The target is the chemotaxis response regulator CheY from Gracilibacillus.

Target sequence: MKKTVIIADDSRFMRHWLKQTIEKHHYLVIAEASTGLESIKAYQQHKPDIIILDIIMPKSNGLDALKKIKGLDPCANVIMVSSLATHDNVTRALHHGAKDFIIKPHFHNLIQIMDNIFD

Starting minibinder sequence: MERLIEITDSVRMALKIKDGRLYLVVELIDGGEVVKRKEVPVPEAYSEEEIFKVMKAKANEIKTYFEGRSPEEIKKAAKMTLEDQQNYIEGLN

Predicted starting complex, target first:
């Protein structure tokens, strides 16, 4: 059985690219979100094995969404992504329980990071 | 009067102040001509520098996606880019 993934990013191209990349492996994208609020709702509705969550999104940014998702489900597997990788953003993401942080577009380790969650 | 964020063959993004209010300008370019232009008001709670940093990061992300794509893919991407940036700014309210 494939592990399930939600992709949350306000860029349709990034969601398309991520979906293509992820689904070449043993993963299935079951929902997409374009805002922080949508990502929280999608997580509650679908309970994915992983959510990939962009920081820079409207209507509750990704760091706020991370905090809310981890508050609702402390076991949530959240991987943060961003084009803006400041020390503060990375530190805050890890502090709030993100599994890892990826700087766009450097996704070469993404599948390994996802696989490691289930080892 | 416009502060350039990024310009490619297909998309121009800039910041503009008009009547004391900050706007994101996004233009779709085809054949060297602007074929669509949107001026999206930025919520007053956000400074010009805050928006510039975010939009510059998003512009760099878009440029990276365009690398190696066919002209047809880039045209579709540019149109969606304009819509996505408008939605982002409008969602800050």
């Amino acid at each position: 059985m494939k592990k399930t993934v939600i992709i949350a990013d306000d860029s349709r191209f990034m969601r398309h690219w991520l979906k293509q990349t992820i689904e070449k492996h043993h993963y299935l994208v079951i929902a997409e979100a374009s805002t922080g609020l949508e990502s929280i709702k999608a997580y509650q509705q679908h309970k994915p094995d992983i959510i990939i969550l962009d920081i820079i999104m409207p209507k509750s940014n990704g760091l706020d969404a991370l905090k809310k998702i981890k508050g609702l489900d402390p076991c949530a597997n959240v991987i943060m992504v961003s084009s803006l990788a400041t020390h503060d953003n990375v530190t805050r993401a890890l502090h709030h329980g993100a599994k890892d942080f990826i700087i766009k577009p450097h996704f070469h380790n993404l599948i390994q990071i996802m696989d490691n969650i289930f080892d | 009067m416009e502060r350039l964020i990024e310009i490619t063959d297909s998309v121009r993004m800039a910041l503009k102040i008009k009547d004391g209010r900050l706007y994101l300008v996004v233009e779709l370019i085809d054949g060297g001509e602007v074929v669509k232009r949107k001026e999206v008001p930025v919520p007053e709670a956000y400074s010009e520098e805050e928006i510039f940093k975010v939009m510059k990061a998003k512009a760099n992300e878009i440029k990276t996606y365009f690398e190696g794509r066919s002209p047809e893919e880039i045209k579709k991407a540019a149109k969606m880019t304009l819509e996505d940036q408008q939605n982002y700014i409008e969602g800050l309210n």

Structures and outcomes alike are computed rather than measured, with each effect reflecting how a model rates the interface it predicts.

## Mutant 1: Glu61→Arg

This mutation reverses a charge on helix 1 of the starting binder, our first baseline, whose position on the target is too uncertain to assign contacts. The mutant is expected to be a weaker binder. It cannot be placed reliably either, so no structural explanation is available.

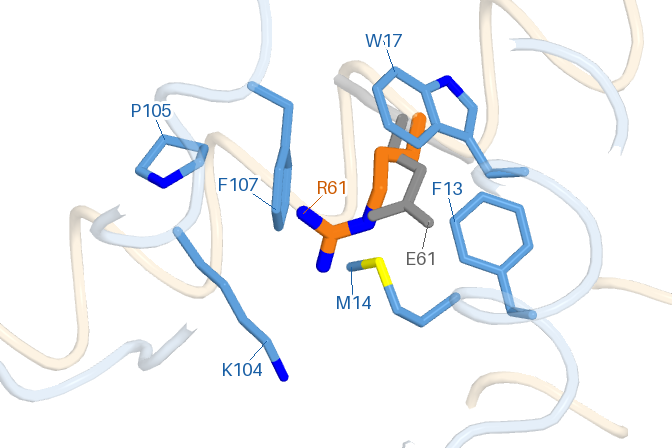
Glu61→Arg with the old binder overlaid on the new pose, showing the old side chain in gray, the new in orange, and target residues including Met14 and Lys104 in blue. Here and below, any dashes link polar atoms that lie close in one sampled model; the text counts only contacts that most of the models share.

## Mutant 2: Val54→Ile/Thr81→Phe

Larger hydrophobic side chains replace Val54 on helix 1 and Thr81 on helix 2, neither of which has assignable contacts. Expected to be a much stronger binder, this mutant becomes the baseline. Ile54 grazes target Ile56, while Phe81 makes no consistent target contact. Improved packing within the binder may contribute, but neither mutation can be credited alone.

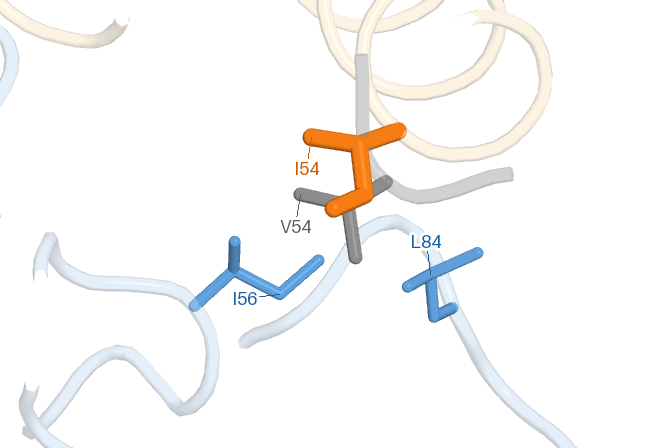
Val54→Ile beside target Ile56 and Leu84.

## Mutant 3: Leu92→Lys

Leu92, on helix 2, rests against target Pro58. With lysine there, the design is expected to be a much weaker binder. It no longer docks convincingly, suggesting that the nonpolar proline ring needs a hydrophobic partner.

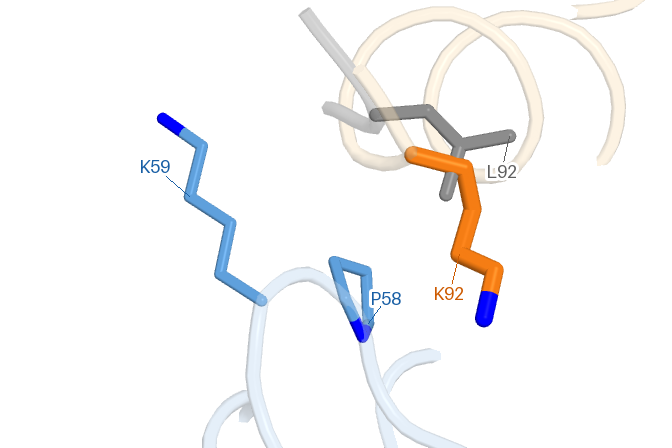
Leu92→Lys near target Pro58 and Lys59.

## Mutant 4: Glu61→Ala/Asp84→Gly

Two acidic groups are removed. Glu61 touches target Met14, hydrogen-bonds to Ser83 and forms a salt bridge with Lys104. The binder's Asp84 pairs with target Arg12 and hydrogen-bonds to Ser11 and the backbone of Arg12 and Phe13.

A much weaker binder is expected. Its placement becomes uncertain, plausibly because both helices lose polar anchors, though the two effects cannot be separated.

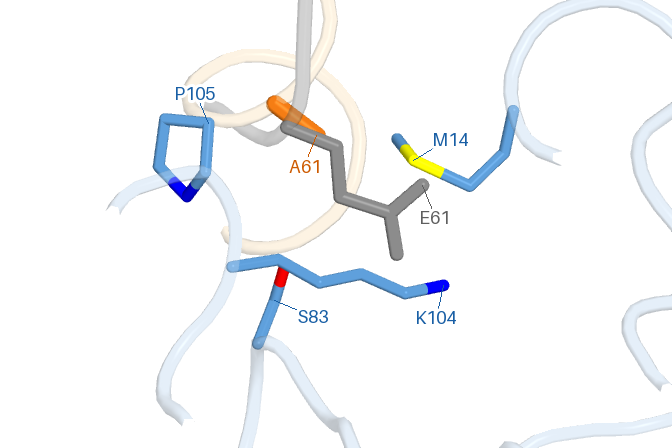
Glu61→Ala overlaid on the earlier pose, with target Met14, Ser83 and Lys104.

## Mutant 5: Asp84→Glu

Glutamate keeps the charge but lengthens the side chain that bonds to target Ser11, Arg12 and Phe13. The result is expected to be a far weaker binder, and no dependable docking emerges. Charge alone seems insufficient: hydrogen bonds to a backbone demand precise geometry, which an extra methylene could upset.

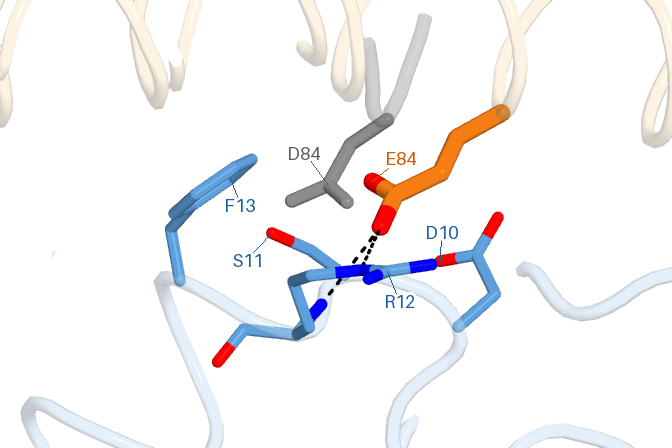
Asp84→Glu with target Ser11, Arg12 and Phe13.

## Mutant 6: Ile62→Val

Ile62, which leans on target Phe13 from helix 1, is trimmed by one carbon. This mutant is expected to be a stronger binder and is carried forward. Val62 keeps the contact, and its smaller size may let the ring settle more comfortably.

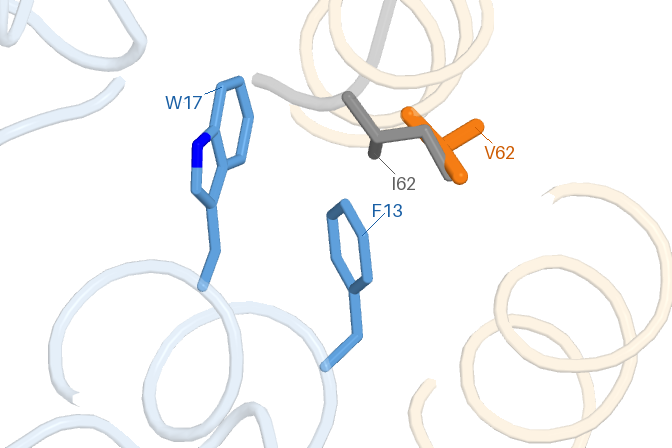
Ile62→Val beside target Phe13 and Trp17.

## Mutant 7: Val62→Tyr/Gly91→Leu

Bulk is added at Val62, against target Phe13, and at Gly91, which brushes target Pro58 and Lys59. The prediction is a much weaker binder. Leu91 packs against Pro58, but Tyr62 hardly meets Phe13, and binder Asn93 loses a backbone hydrogen bond to Lys59. Tyrosine may be too large, although either mutation could be responsible.

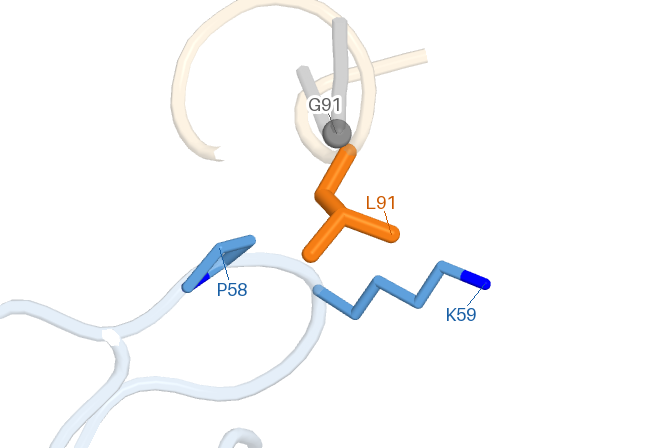
Gly91→Leu near target Pro58 and Lys59.

## Mutant 8: Met55→Gln

A polar amide replaces Met55, a helix 1 residue without a stable target contact. The mutant is expected to be a stronger binder and becomes the baseline. Gln55 does not engage the target either, but Ile54 gains contact with target Leu84, while binder Asn93 loses its bond to target Lys59. Any benefit appears indirect.

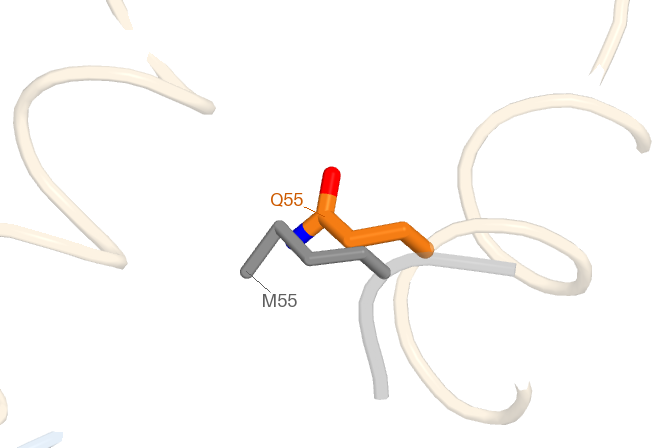
Met55→Gln, with no target residue near enough to show.

## Mutant 9: Tyr88→Val

Tyr88 extends from helix 2 onto target Ile56 and Pro58. Shrinking it to valine is expected to give a much weaker binder. Val88 only skims target Asp10, and packing against target Leu84 and Arg12 is reduced elsewhere. Valine probably lacks the reach to cover this hydrophobic patch.

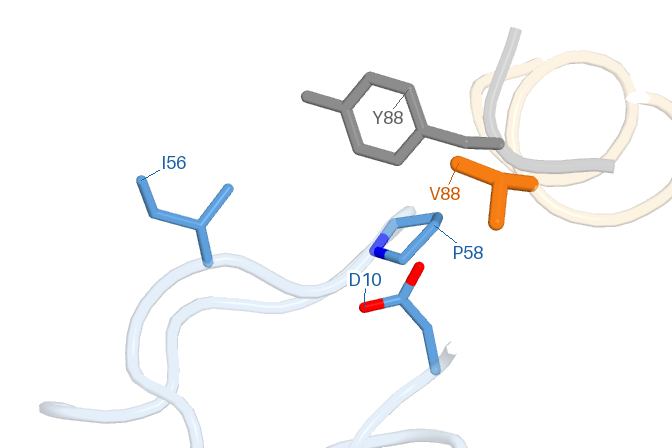
Tyr88→Val with target Asp10, Ile56 and Pro58.

## Mutant 10: Tyr65→Phe

Tyr65, on helix 1, lies against target Phe13 and Trp17 and hydrogen-bonds to Gln20. Without its hydroxyl, the design is expected to be a far weaker binder.

Phe65 retains both aromatic contacts, but the hydrogen bond disappears and binder Thr64 leaves Trp17. New salt bridges to target Asp10 and Lys104 apparently do not compensate, suggesting that the hydroxyl helps position the helix.

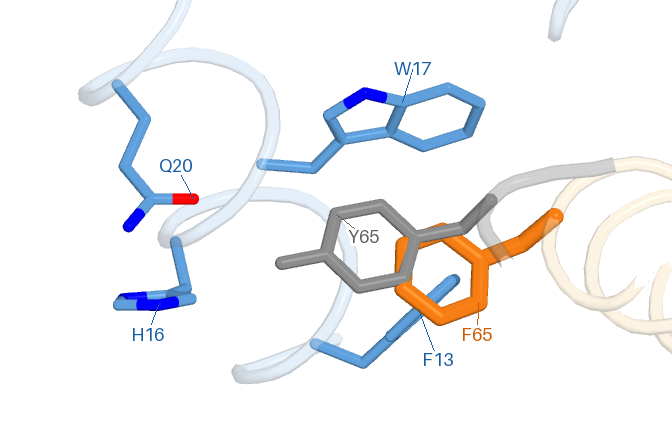
Tyr65→Phe among target Phe13, Trp17 and Gln20.

## Mutant 11: Arg69→Phe

Arg69 sits in a binder loop, in light contact with target Trp17 and Gln20. The phenylalanine mutant is expected to be a much weaker binder and has no well-defined placement. Such slight contacts do not explain the drop, though the loop may prefer a polar residue.

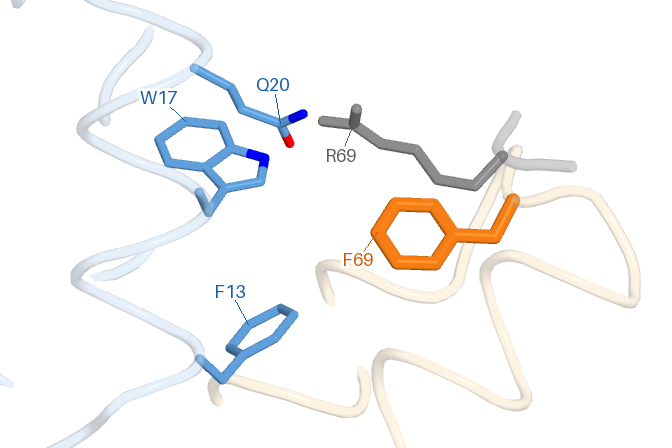
Arg69→Phe near target Phe13, Trp17 and Gln20.

## Mutant 12: Glu61→Asp/Met80→Leu

In this baseline, Glu61 contacts target Met14, Lys104 and Pro105 and bonds to Ser83, while binder Met80 spans target Arg12, Phe13 and His16. Shortening both is expected to produce a much weaker binder. Asp61 keeps only Met14 and Ser83, and Leu80 only Phe13. Lost reach at either position could account for this.

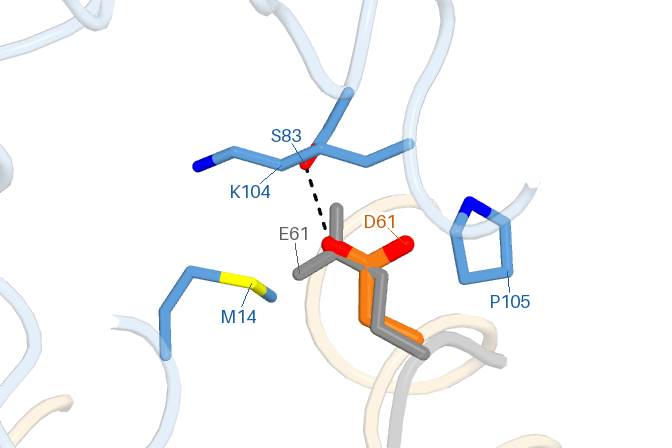
Glu61→Asp with target Met14, Ser83, Lys104 and Pro105.

## Mutant 13: Tyr88→Trp

A larger ring replaces the tyrosine covering target Ile56 and Pro58. This is expected to be a weaker binder. Trp88 holds Pro58 but loses Ile56, so shape seems to matter along with size. The remaining packing may explain why it costs less than valine.

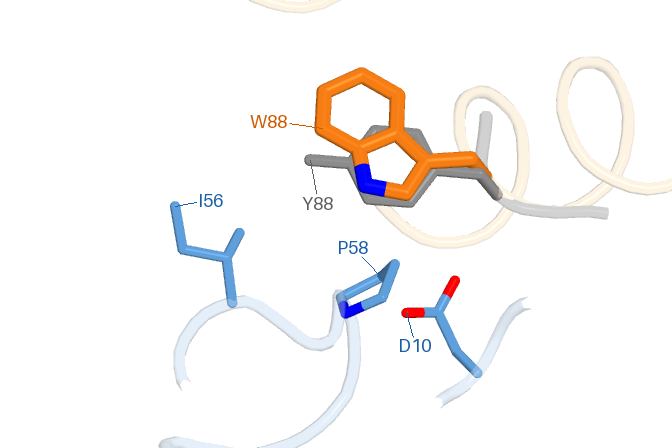
Tyr88→Trp beside target Ile56 and Pro58.

## Mutant 14: Glu83→Ala

Glu83, on helix 2, forms a salt bridge with target Arg12. The alanine mutant is expected to bind about as well as the baseline, which stays unchanged. Ala83 makes no lasting target contact. The bridge probably contributes little, as is common when water competes for charged groups.

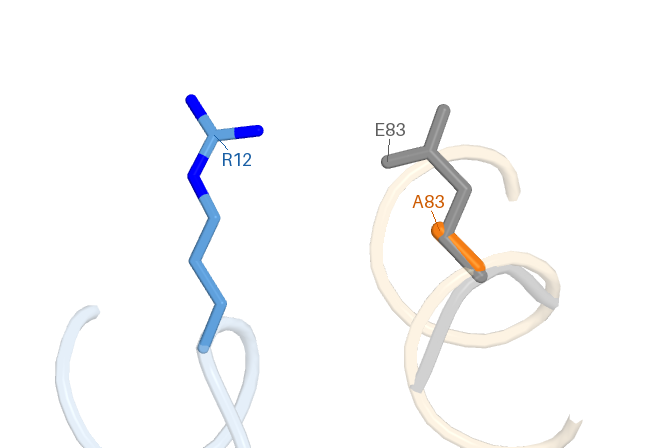
Glu83→Ala near target Arg12.

## Mutant 15: Glu61→Arg/Ala77→Ser

Arginine replaces the glutamate touching target Met14, Ser83, Lys104 and Pro105, while binder Ala77, against target Phe13, gains a hydroxyl. Together they are expected to make a much weaker binder.

Arg61 keeps only Pro105. Ser77 still meets Phe13, but that ring loses binder Val62 and gains Phe66 and Phe81. A positive charge near target Lys104 may shift the interface, although serine could contribute.

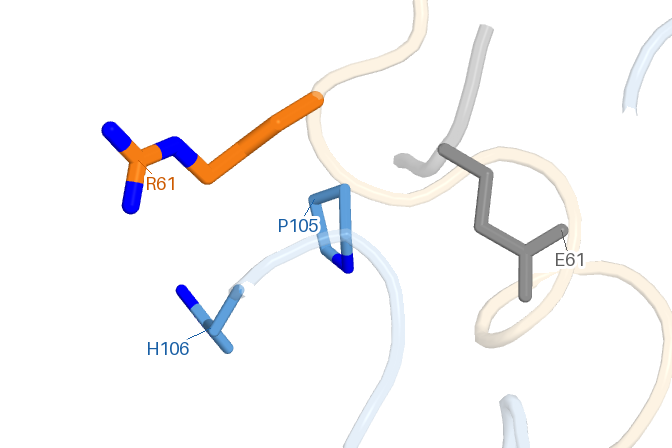
Glu61→Arg near target Pro105 and His106, with the old binder overlaid on the new pose.

## Mutant 16: Val62→Ala/Arg69→Met

Val62, against target Phe13, is shortened, and Arg69, at the edge of target Trp17 and Gln20, loses its charge. A far weaker binder is predicted. Ala62 loses Phe13, Met69 picks it up, and binder Tyr65 gains target Met14, Pro105 and Phe107. This suggests a rearranged interface, which either mutation might cause.

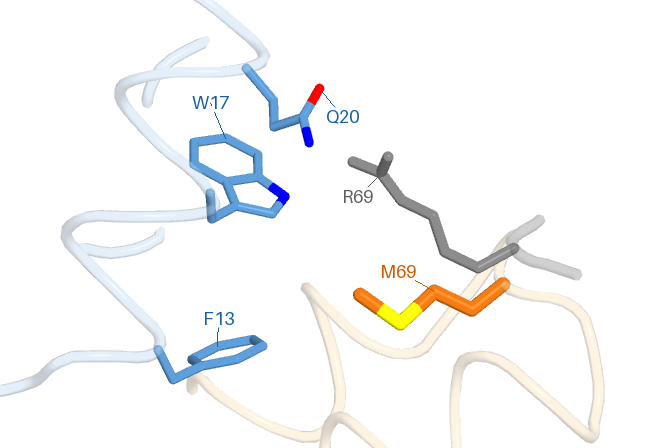
Arg69→Met with target Phe13, Trp17 and Gln20.

## Mutant 17: Asn60→Tyr

Asn60, on helix 1, has no persistent target contact. With tyrosine, the design is expected to be a stronger binder, and it becomes the baseline. Tyr60 lies against target Pro105 and His106, and binder Ile54 now packs against target Ile56. The ring probably extends the interface, since aromatic faces suit both proline and histidine.

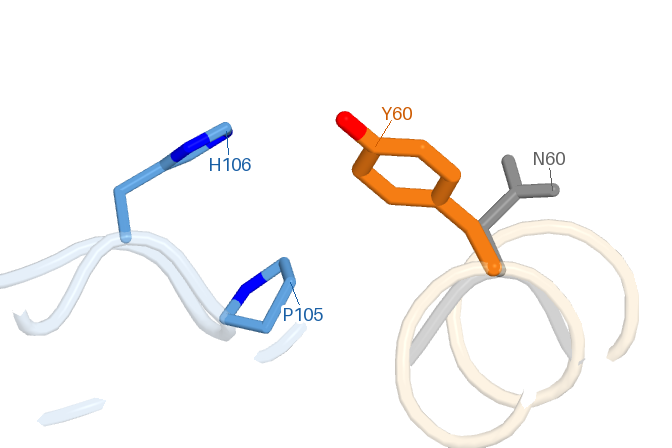
Asn60→Tyr beside target Pro105 and His106.

## Mutant 18: Tyr65→Phe/Lys76→Glu

Tyr65 loses the hydroxyl that bonds to target Gln20, and Lys76, just touching target His16, reverses charge. The pair is expected to yield a much weaker binder. Phe65 keeps its aromatic neighbors without the hydrogen bond, and Glu76 has no regular target partner. Mutant 10 suggests that losing the hydroxyl could suffice, leaving the role of Glu76 unclear.

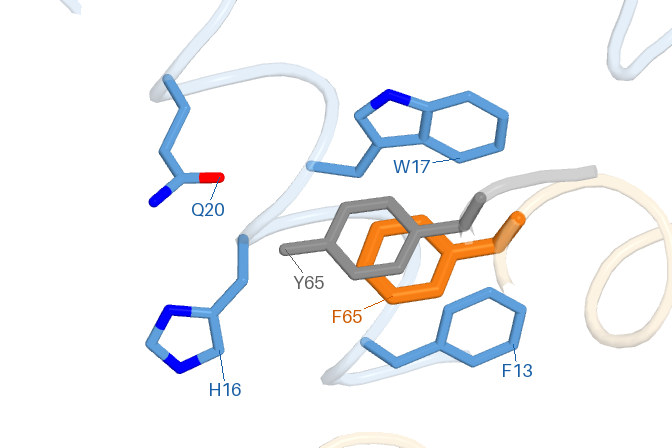
Tyr65→Phe with target Phe13, His16, Trp17 and Gln20.

## Mutant 19: Lys58→Val

Lys58, on helix 1, makes only glancing contact with target Ser83. The valine mutant is expected to be a much weaker binder, and its docking becomes uncertain. The contact does not explain this, but valine's low helix propensity or the lost charge might.

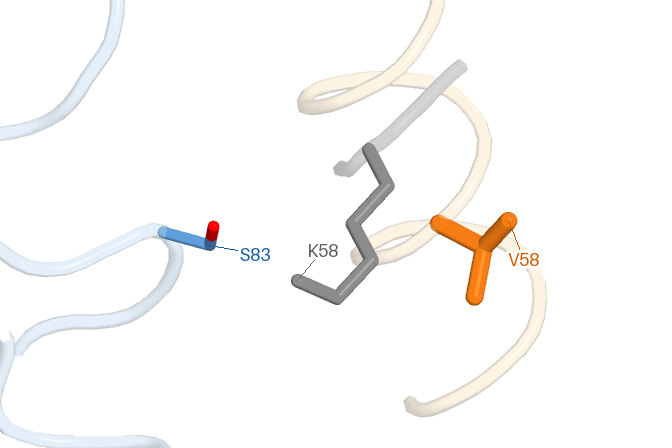
Lys58→Val overlaid on the earlier pose, near target Ser83.

## The final design

The best design carries Val54→Ile/Met55→Gln/Asn60→Tyr/Ile62→Val/Thr81→Phe. It has a confidently predicted interface and is expected to be a much stronger binder than the start.

Final sequence: MERLIEITDSVRMALKIKDGRLYLVVELIDGGEVVKRKEVPVPEAYSEEEIFKIQKAKAYEVKTYFEGRSPEEIKKAAKMFLEDQQNYIEGLN

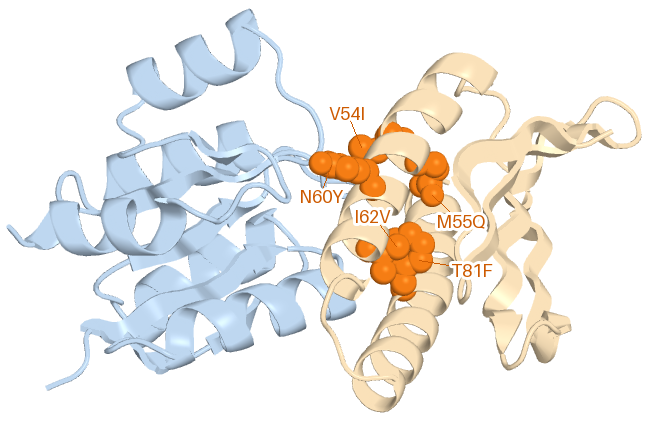
The final complex, with the target pale blue, the binder pale orange and the mutated side chains as orange spheres.

## What this target wants

The predictions favor nonpolar packing around target Phe13, supplied by binder Val62, Ala77, Met80 and the Tyr65 ring. They also favor precisely placed polar groups: the Tyr65 hydroxyl for target Gln20, aspartate at 84 for target Ser11 and the adjoining backbone, and glutamate at 61 for target Ser83.

The target's loops are best covered by hydrophobic or aromatic side chains: Tyr88 and Leu92 on target Pro58, Tyr88 and Ile54 on target Ile56, and Tyr60 on target Pro105 and His106.

In the binder, the predictions argue against lengthening Asp84, removing the Tyr65 hydroxyl, resizing Tyr88, placing positive charge at 61 or 92, or making Lys58 or Arg69 hydrophobic. Overall, they favor close fit and hydrogen-bond geometry over additional salt bridges.